Substitutions in a nanobody designed against primosomal replication protein N

Target, primosomal replication protein N from Pseudomonadota: MNCITLSGKLVERKALRYTPAGVAVSEGWLQHSSSQIESGVERLVEVEIAVVALGENARWLQAAPLGGAVKLTGFLAAKSRNSKAPVLHVNTLEFLEGNENGSILQEEG

Starting nanobody, numbered sequentially along the chain: QVQLVESGGGLVQPGGSLRLSCAASGFTRRPGAMAWFRQAPGKEREGVSWLYSIGDITTYVDSVKDRFTISRHNANNTVYLQMNMLKPEDTAIYYCAANLRVIFGKSEAIFDYWGQGTQVTVSS

In silico complex, binder last:
């Protein structure tokens, strides 16, 4: 099982690009912060992780507001064959309600 | 009280067209995602088309791309699936699905509300 759920702010997003085969690629960085209990001690946990969305999913990451709170699900893979750096490949992306840029915008006349 | 009611199914000859409608009622706000799924006899239910409120993003399974169009009419809270150039392989029960959350994803698991389905039969 390789299934990761992580919430945070989308703090960086690269311009949309395409592979030689024409597959869309959207890349960004998710900044996570939470309070965790580990061995009975509460601690602040902060981490940034690279995220990537391929194909039609790339449009979802491009539509996400920078600095907005999101919840991602997906799987981890290595950045490259010889790298220990993980990248989160996006399967779902939820905008979290109540955040500055995560809510559905309403039009009022 | 949330309800999705599909209509517009029927029998059509190959090459014909149908327009399915999904009337949504009882929602406290505009759904963040809406979709059409279908289940052919003896097969698992599969996604056909998705409409996301953010960015008005639409997507389709490859087998229906350029033949089917998903759309939404905001004034009457209805989602449509225009099906053109229909083939016998399109024969299925078609289901409308919705999620109130602003969420991108294609799997059945992200959709909380489902209609009862409408039968589409493509046969000579």

All structures and substitution effects described here come from computational prediction, not from measurement.

Mutant 1. S53R+K106L is predicted to strengthen binding. In the binder's CDR3, Lys106 forms a salt bridge with target Glu56 and lies against target Trp60, both on a helix. Leucine gives up the salt bridge but keeps the tryptophan contact, which suits a nonpolar side chain. In CDR2, Ser53 has no consistent partner, and the arginine only brushes target Leu105 and Gln106. Either substitution could account for the gain, and both are carried forward.

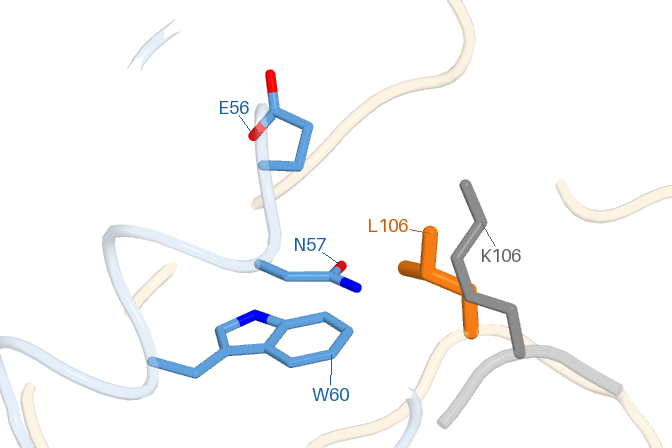
K106L beside target Glu56, Asn57 and Trp60, with the old side chain in gray, the new one in orange and target residues in blue. Only one of the repeated predictions is pictured each time, with dashes for its possible hydrogen bonds; only those that persist from model to model count as bonds in the text.

Mutant 2. With I57E+I103R, predicted affinity decreases sharply from that of the best design so far, and the nanobody can no longer be placed reliably. Before the change, CDR2 Ile57 rests against target Arg59, and CDR3 Ile103 against target Glu94. Each new side chain is opposite in charge to its neighbor, but any attraction may be outweighed by the cost of replacing nonpolar contacts with groups that prefer water. Neither substitution is kept.

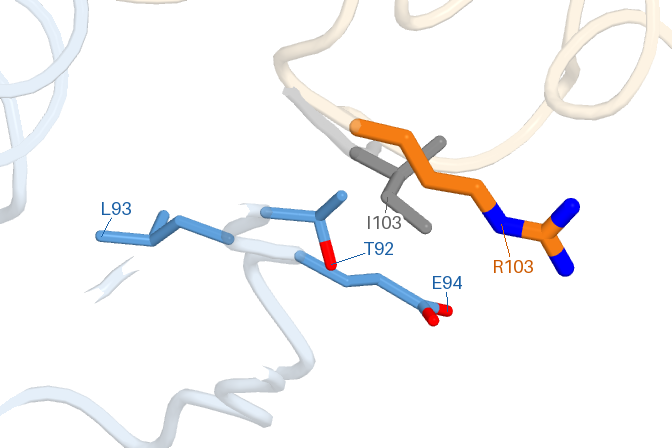
I103R with target Thr92, Leu93 and Glu94.

Mutant 3. R29W+G105F is computed to be highly unfavorable, leaving the binding mode uncertain. In the best design so far, CDR1 Arg29 only grazes target Leu105 and Gln106, while CDR3 Gly105 sits lightly against target Trp60, Asn91 and Thr92. A phenyl ring may not fit where glycine approaches both the helix and the neighboring strand, although the tryptophan could also be responsible. The pair is dropped.

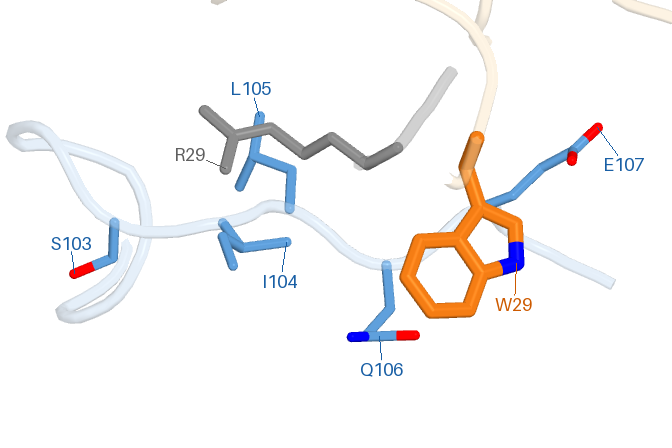
R29W, overlaid on the earlier design's pose, near target residues Ser103 to Glu107.

Mutant 4. T58Q+N99T is predicted to bind much better. Thr58 in CDR2 has a backbone hydrogen bond with target Arg59, which disappears with glutamine, and CDR3 position 99 stays clear of the target as either asparagine or threonine. Elsewhere, binder Ile54 gains a nonpolar contact with target Ala63. These contacts hardly explain so large a gain, which may instead reflect how the loops are supported. This mutant becomes the best design so far.

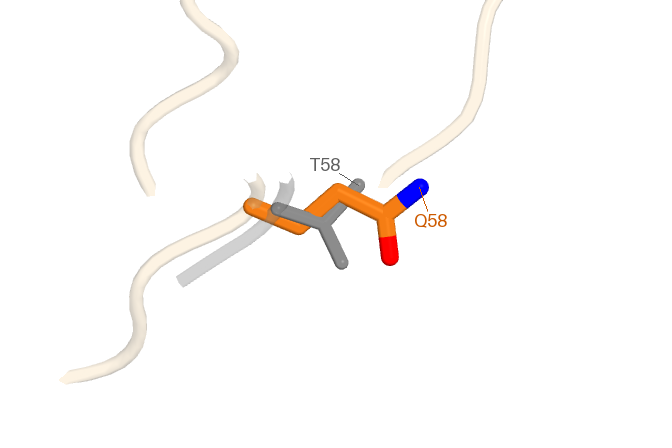
T58Q, with no target residue near enough to be drawn.

Mutant 5. R30V+F104Y leaves predicted affinity about the same. CDR3 Phe104 nestles among target Trp60, Ala63, Leu93 and Phe95, and its backbone hydrogen-bonds to that of Leu93. Tyrosine preserves all of this, suggesting that the site can accept a hydroxyl on the ring. CDR1 position 30 trades a glancing contact with target Glu107 for one with target Leu105. Binder Ile54 loses its Ala63 contact, and binder Arg101 comes near the like charge of target Lys71. The substitutions are not adopted.

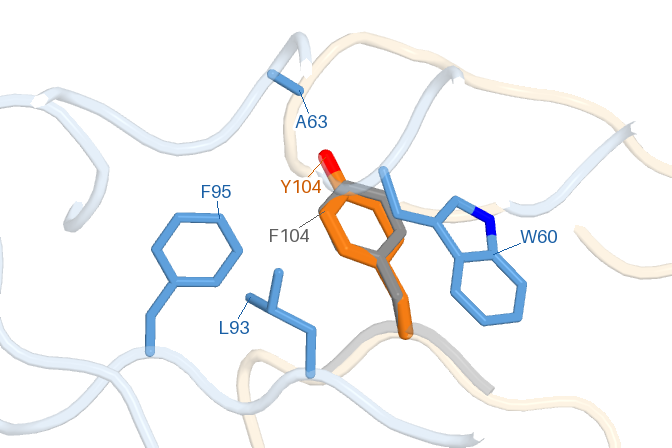
F104Y among target Trp60, Ala63, Leu93 and Phe95.

Mutant 6. For I103R alone, the predicted effect is strongly negative. The arginine still lies along target Glu94 and adds a salt bridge to it. Binder Arg30 also pairs with target Glu107, and binder Thr59 gains a hydrogen bond to target Glu56, so the contacts do not explain the loss. One possibility is that β-branched isoleucine helps hold CDR3 in the extended shape needed to pair with the target strand. This substitution could by itself account for the result of mutant 2, and Ile103 stays.

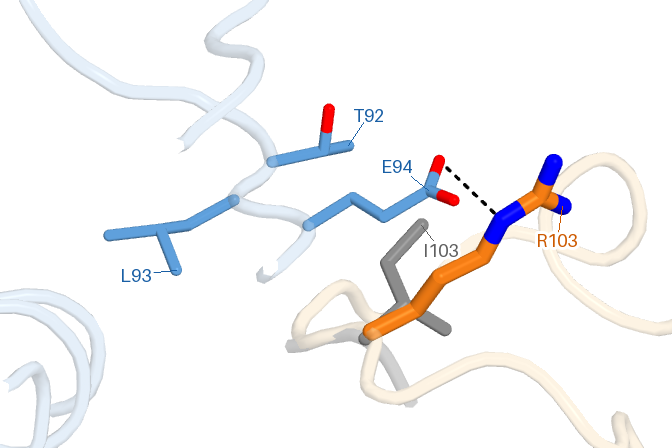
I103R alongside the target strand at Thr92, Leu93 and Glu94.

Mutant 7. T59V+F104S is predicted to weaken binding greatly. Valine at CDR2 position 59 touches target Glu56 much as threonine does. Serine at binder position 104 still reaches target Trp60 and hydrogen-bonds to the Leu93 backbone, but the ring's nonpolar contacts with target Ala63, Leu93 and Phe95 are gone. The nanobody shifts: its Leu106 leaves Trp60, its framework Lys65 loses a salt bridge to Glu56, and its Arg101 nears target Lys71. Removing the ring is the likelier cause, though it is not tested alone. Both substitutions are discarded.

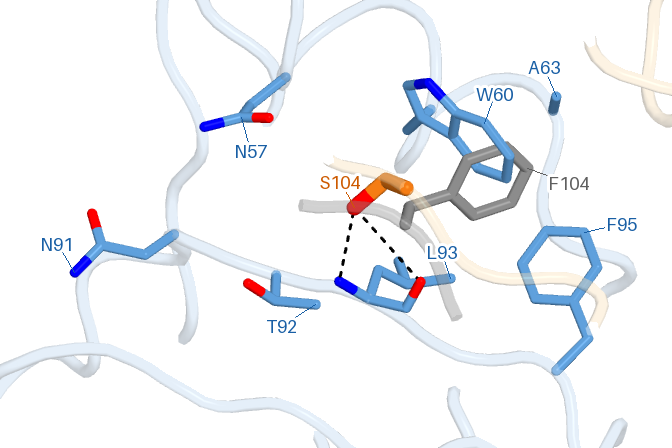
F104S with target Trp60, Ala63, Leu93, Phe95 and nearby residues.

Mutant 8. Y52D+I57Y is predicted to bind far worse, and no dependable arrangement of the complex emerges. In the best design so far, CDR2 Tyr52 leans on target Trp60, and Ile57 touches both Trp60 and Arg59 of the target. Aspartate replaces a broad aromatic surface with a short charged group, while tyrosine at position 57 may crowd the helix. Either could disrupt the interface, and neither is retained.

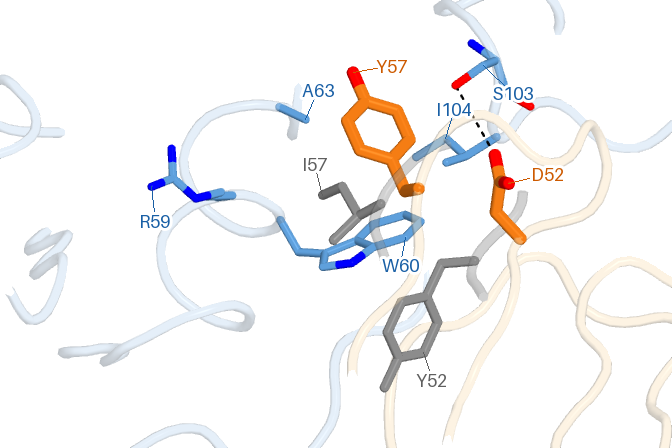
I57Y and Y52D near target Arg59, Trp60 and Ala63.

Mutant 9. I54F is computed to be roughly neutral. Ile54 in CDR2 covers target Ala63 and Phe95, and phenylalanine keeps these contacts while extending to target Pro65. This nonpolar patch appears to have room for a larger side chain, without any clear benefit from filling it. The design keeps isoleucine.

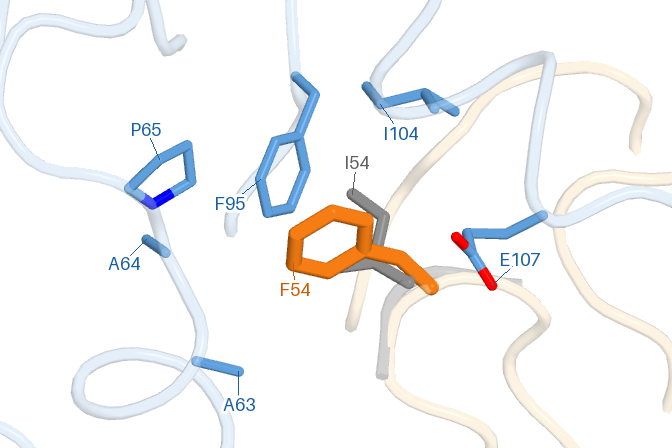
I54F with target Ala63, Ala64, Pro65 and Phe95.

Mutant 10. Predicted affinity is essentially unchanged by Y52F+L106I. Both binder positions contact target Trp60 before and after the substitutions. This suggests that the Tyr52 hydroxyl is dispensable and that the branching of the side chain at position 106 matters little, provided nonpolar surface still meets the indole ring. The best design so far stays as it is.

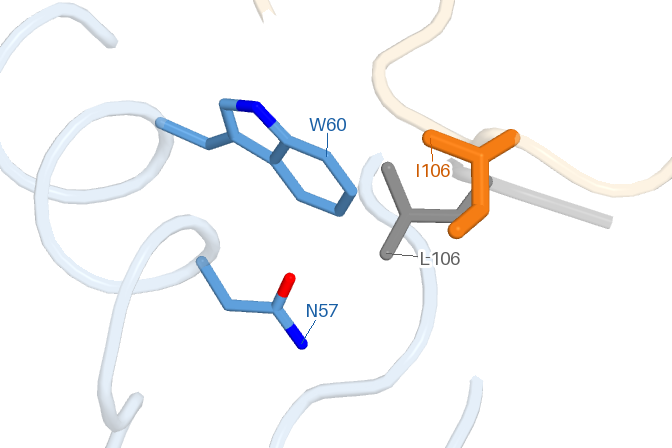
L106I next to target Asn57 and Trp60.

Mutant 11. R101K is predicted to bind about as well as the best design so far. Arg101 in CDR3 forms a salt bridge with target Glu94, whereas lysine makes only marginal contact with it. Binder Ile54 also slips off target Ala63. The salt bridge therefore seems inessential, at least while a positive charge remains nearby. Arginine is retained.

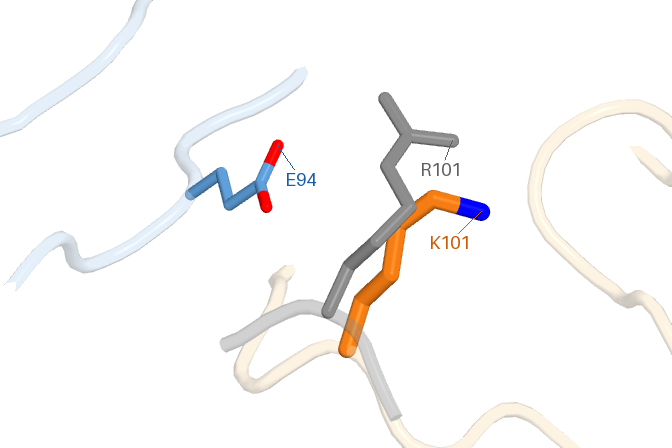
R101K opposite target Glu94.

Mutant 12. G55K+G105F has a large negative predicted effect, with no trustworthy placement on the target. Binder Gly55 in CDR2 has no lasting target contact, while Gly105 lies close to target Trp60, Asn91 and Thr92. G105F is shared with mutant 3, which supports the idea that space is tight here, but it again comes with another substitution. Both glycines remain.

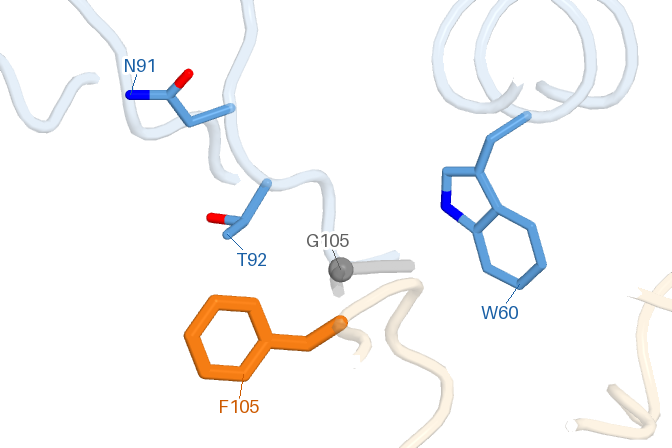
G105F beside target Trp60, Asn91 and Thr92.

Mutant 13. Y52E is predicted to weaken binding severely, and the position of the nanobody becomes uncertain. The substitution removes the CDR2 ring that rests on target Trp60 and offers a carboxylate, which is costly to shield from water. Since phenylalanine is tolerated in mutant 10, the ring is probably what this position contributes. Tyr52 is kept.

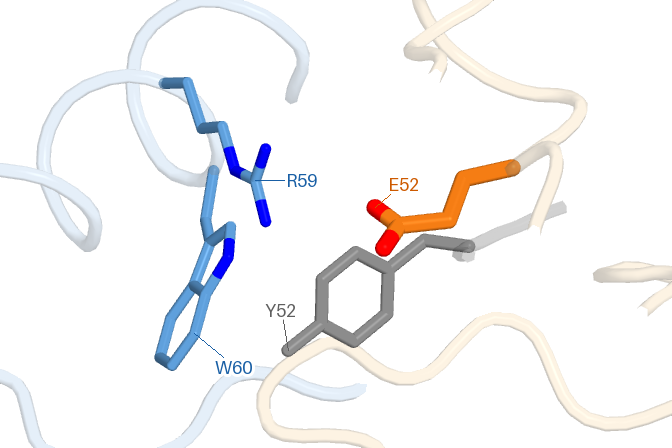
Y52E near target Arg59 and Trp60.

Mutant 14. Predicted affinity decreases steeply with I54N+G105V, and the complex has no well-defined geometry. Asparagine puts a polar amide where binder Ile54 covers the nonpolar Ala63 and Phe95 of the target. Valine adds a branched side chain where binder Gly105 approaches target Trp60, Asn91 and Thr92, and it also restricts the backbone. Both are plausible causes that cannot be separated here, and neither goes forward.

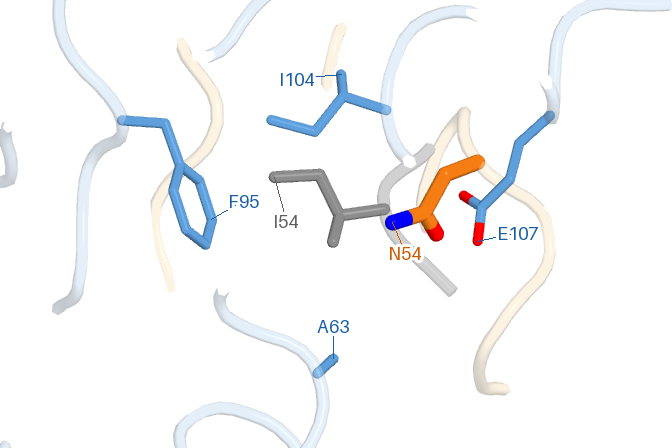
I54N, overlaid on the earlier design's pose, with target Ala63, Phe95, Ile104 and Glu107.

Mutant 15. G55N+T59K has no appreciable predicted effect. In CDR2, Asn55 just reaches target Ala63, and Lys59 turns threonine's simple contact with target Glu56 into a salt bridge. Meanwhile, binder Ile54 loses its contact with Ala63. The new charge pair may be too exposed to water to add much, or it may be offset by the other changes. The pair is set aside.

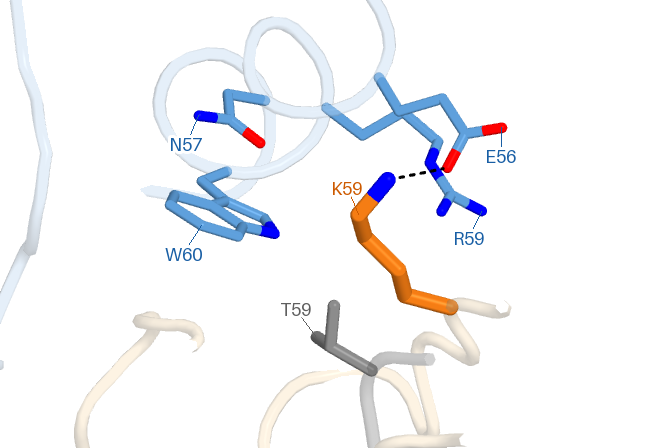
T59K with target Glu56, Asn57, Arg59 and Trp60.

Mutant 16. R30K+R101G is computed to be very unfavorable, and the nanobody finds no convincing position. Binder Arg30 only skims target Glu107, and lysine preserves its charge. Glycine at binder position 101 removes the side chain paired with target Glu94 and makes CDR3 more flexible. Given that Lys101 is tolerated without the salt bridge, the loss of charge or of backbone stiffness is a likelier explanation, though R30K cannot be excluded. Both arginines stay.

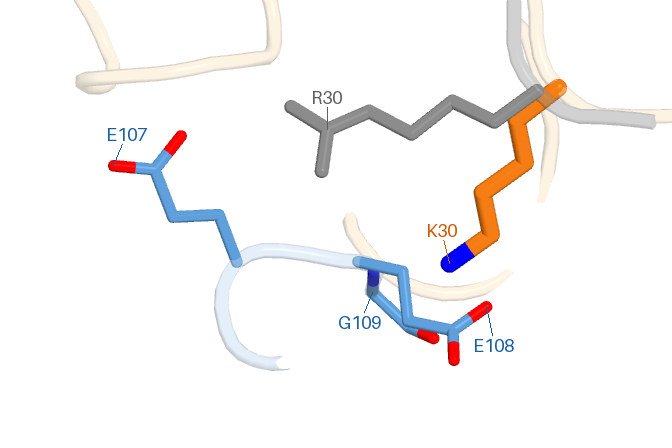
R30K, overlaid on the earlier design's pose, near target Glu107, Glu108 and Gly109.

Mutant 17. With I57V, predicted affinity increases. Binder Ile57 presses against target Arg59 and Trp60, whereas valine, shorter by one carbon, touches these residues and Ala63 only lightly. Nearby, binder Thr59 gains a hydrogen bond to target Trp60. The smaller side chain may let CDR2 settle more comfortably against the helix while remaining nonpolar and β-branched. This mutant is now the best design so far.

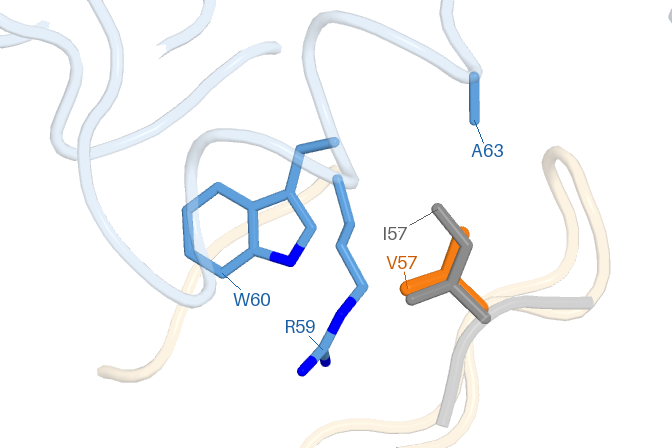
I57V facing target Arg59, Trp60 and Ala63.

Mutant 18. V57A+F104Y is predicted to bind worse. Alanine at binder position 57 no longer makes regular contact with the target. Tyr104 keeps the backbone hydrogen bond to target Leu93 and the contacts with target Trp60 and Phe95, but loses side-chain contact with Leu93. Binder Ile54 also leaves target Ala63, and the hydrogen bond from binder Thr59 to Trp60 is lost. F104Y is tolerated in mutant 5, so alanine may simply be too small, although the tyrosine could act differently in this setting. Neither substitution is adopted.

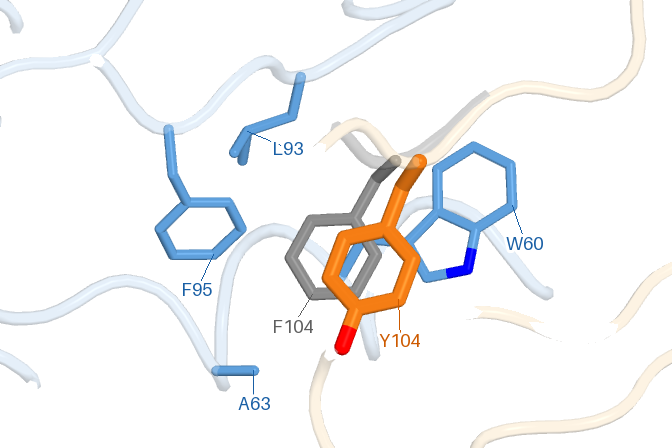
F104Y surrounded by target Trp60, Ala63, Leu93 and Phe95.

Mutant 19. For Y52N, the predicted effect is negative and large, with the binding mode unresolved. Asparagine is uncharged, yet it fares as poorly as glutamate in place of the binder ring that meets target Trp60. Negative charge alone is therefore unlikely to explain the losses at this position, and the missing aromatic surface fits them all. The design keeps Tyr52.

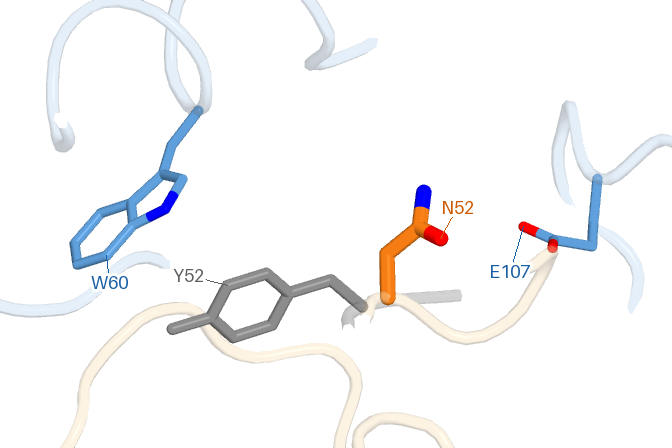
Y52N, overlaid on the earlier design's pose, with target Trp60 and Glu107.

The best design overall is mutant 17, which carries S53R+I57V+T58Q+N99T+K106L. It is predicted to bind much better than the starting nanobody, and its interface is modelled with confidence.

Final sequence: QVQLVESGGGLVQPGGSLRLSCAASGFTRRPGAMAWFRQAPGKEREGVSWLYRIGDVQTYVDSVKDRFTISRHNANNTVYLQMNMLKPEDTAIYYCAATLRVIFGLSEAIFDYWGQGTQVTVSS

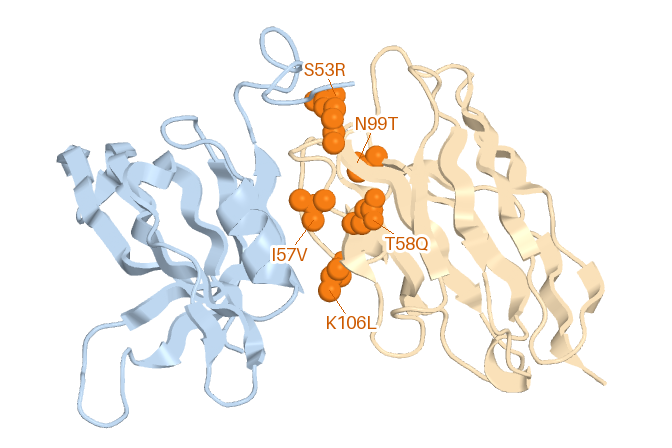
The final complex, with the target in pale blue, the binder in pale orange and the side chains that differ from the start as orange spheres.

On this target, the predictions favor a binder that covers the nonpolar surface formed by Trp60 and Ala63 on the helix and Leu93 and Phe95 on the adjacent strand. CDR3 pairs with that strand through backbone hydrogen bonds, from binder Val102 to target Phe95 and from binder Phe104 to target Leu93. The preferred side chains are aromatic at binder positions 52 and 104 and nonpolar at 54 and 106, with isoleucine at 103. Valine does best among the residues tried at 57, and glycine is the safest choice at 105, although its replacements are only tested in pairs.

Around this core, binder Thr59 hydrogen-bonds to target Trp60, Lys65 pairs with target Glu56, and Arg101 faces target Glu94, where lysine also serves. Gln58 and Thr99 are favored together despite having no regular target contact. The predictions argue against small polar or acidic residues in place of the rings, against bulk at position 105, and against trading the isoleucine at 103 for a salt bridge. No mutant that adds a salt bridge is predicted to bind better.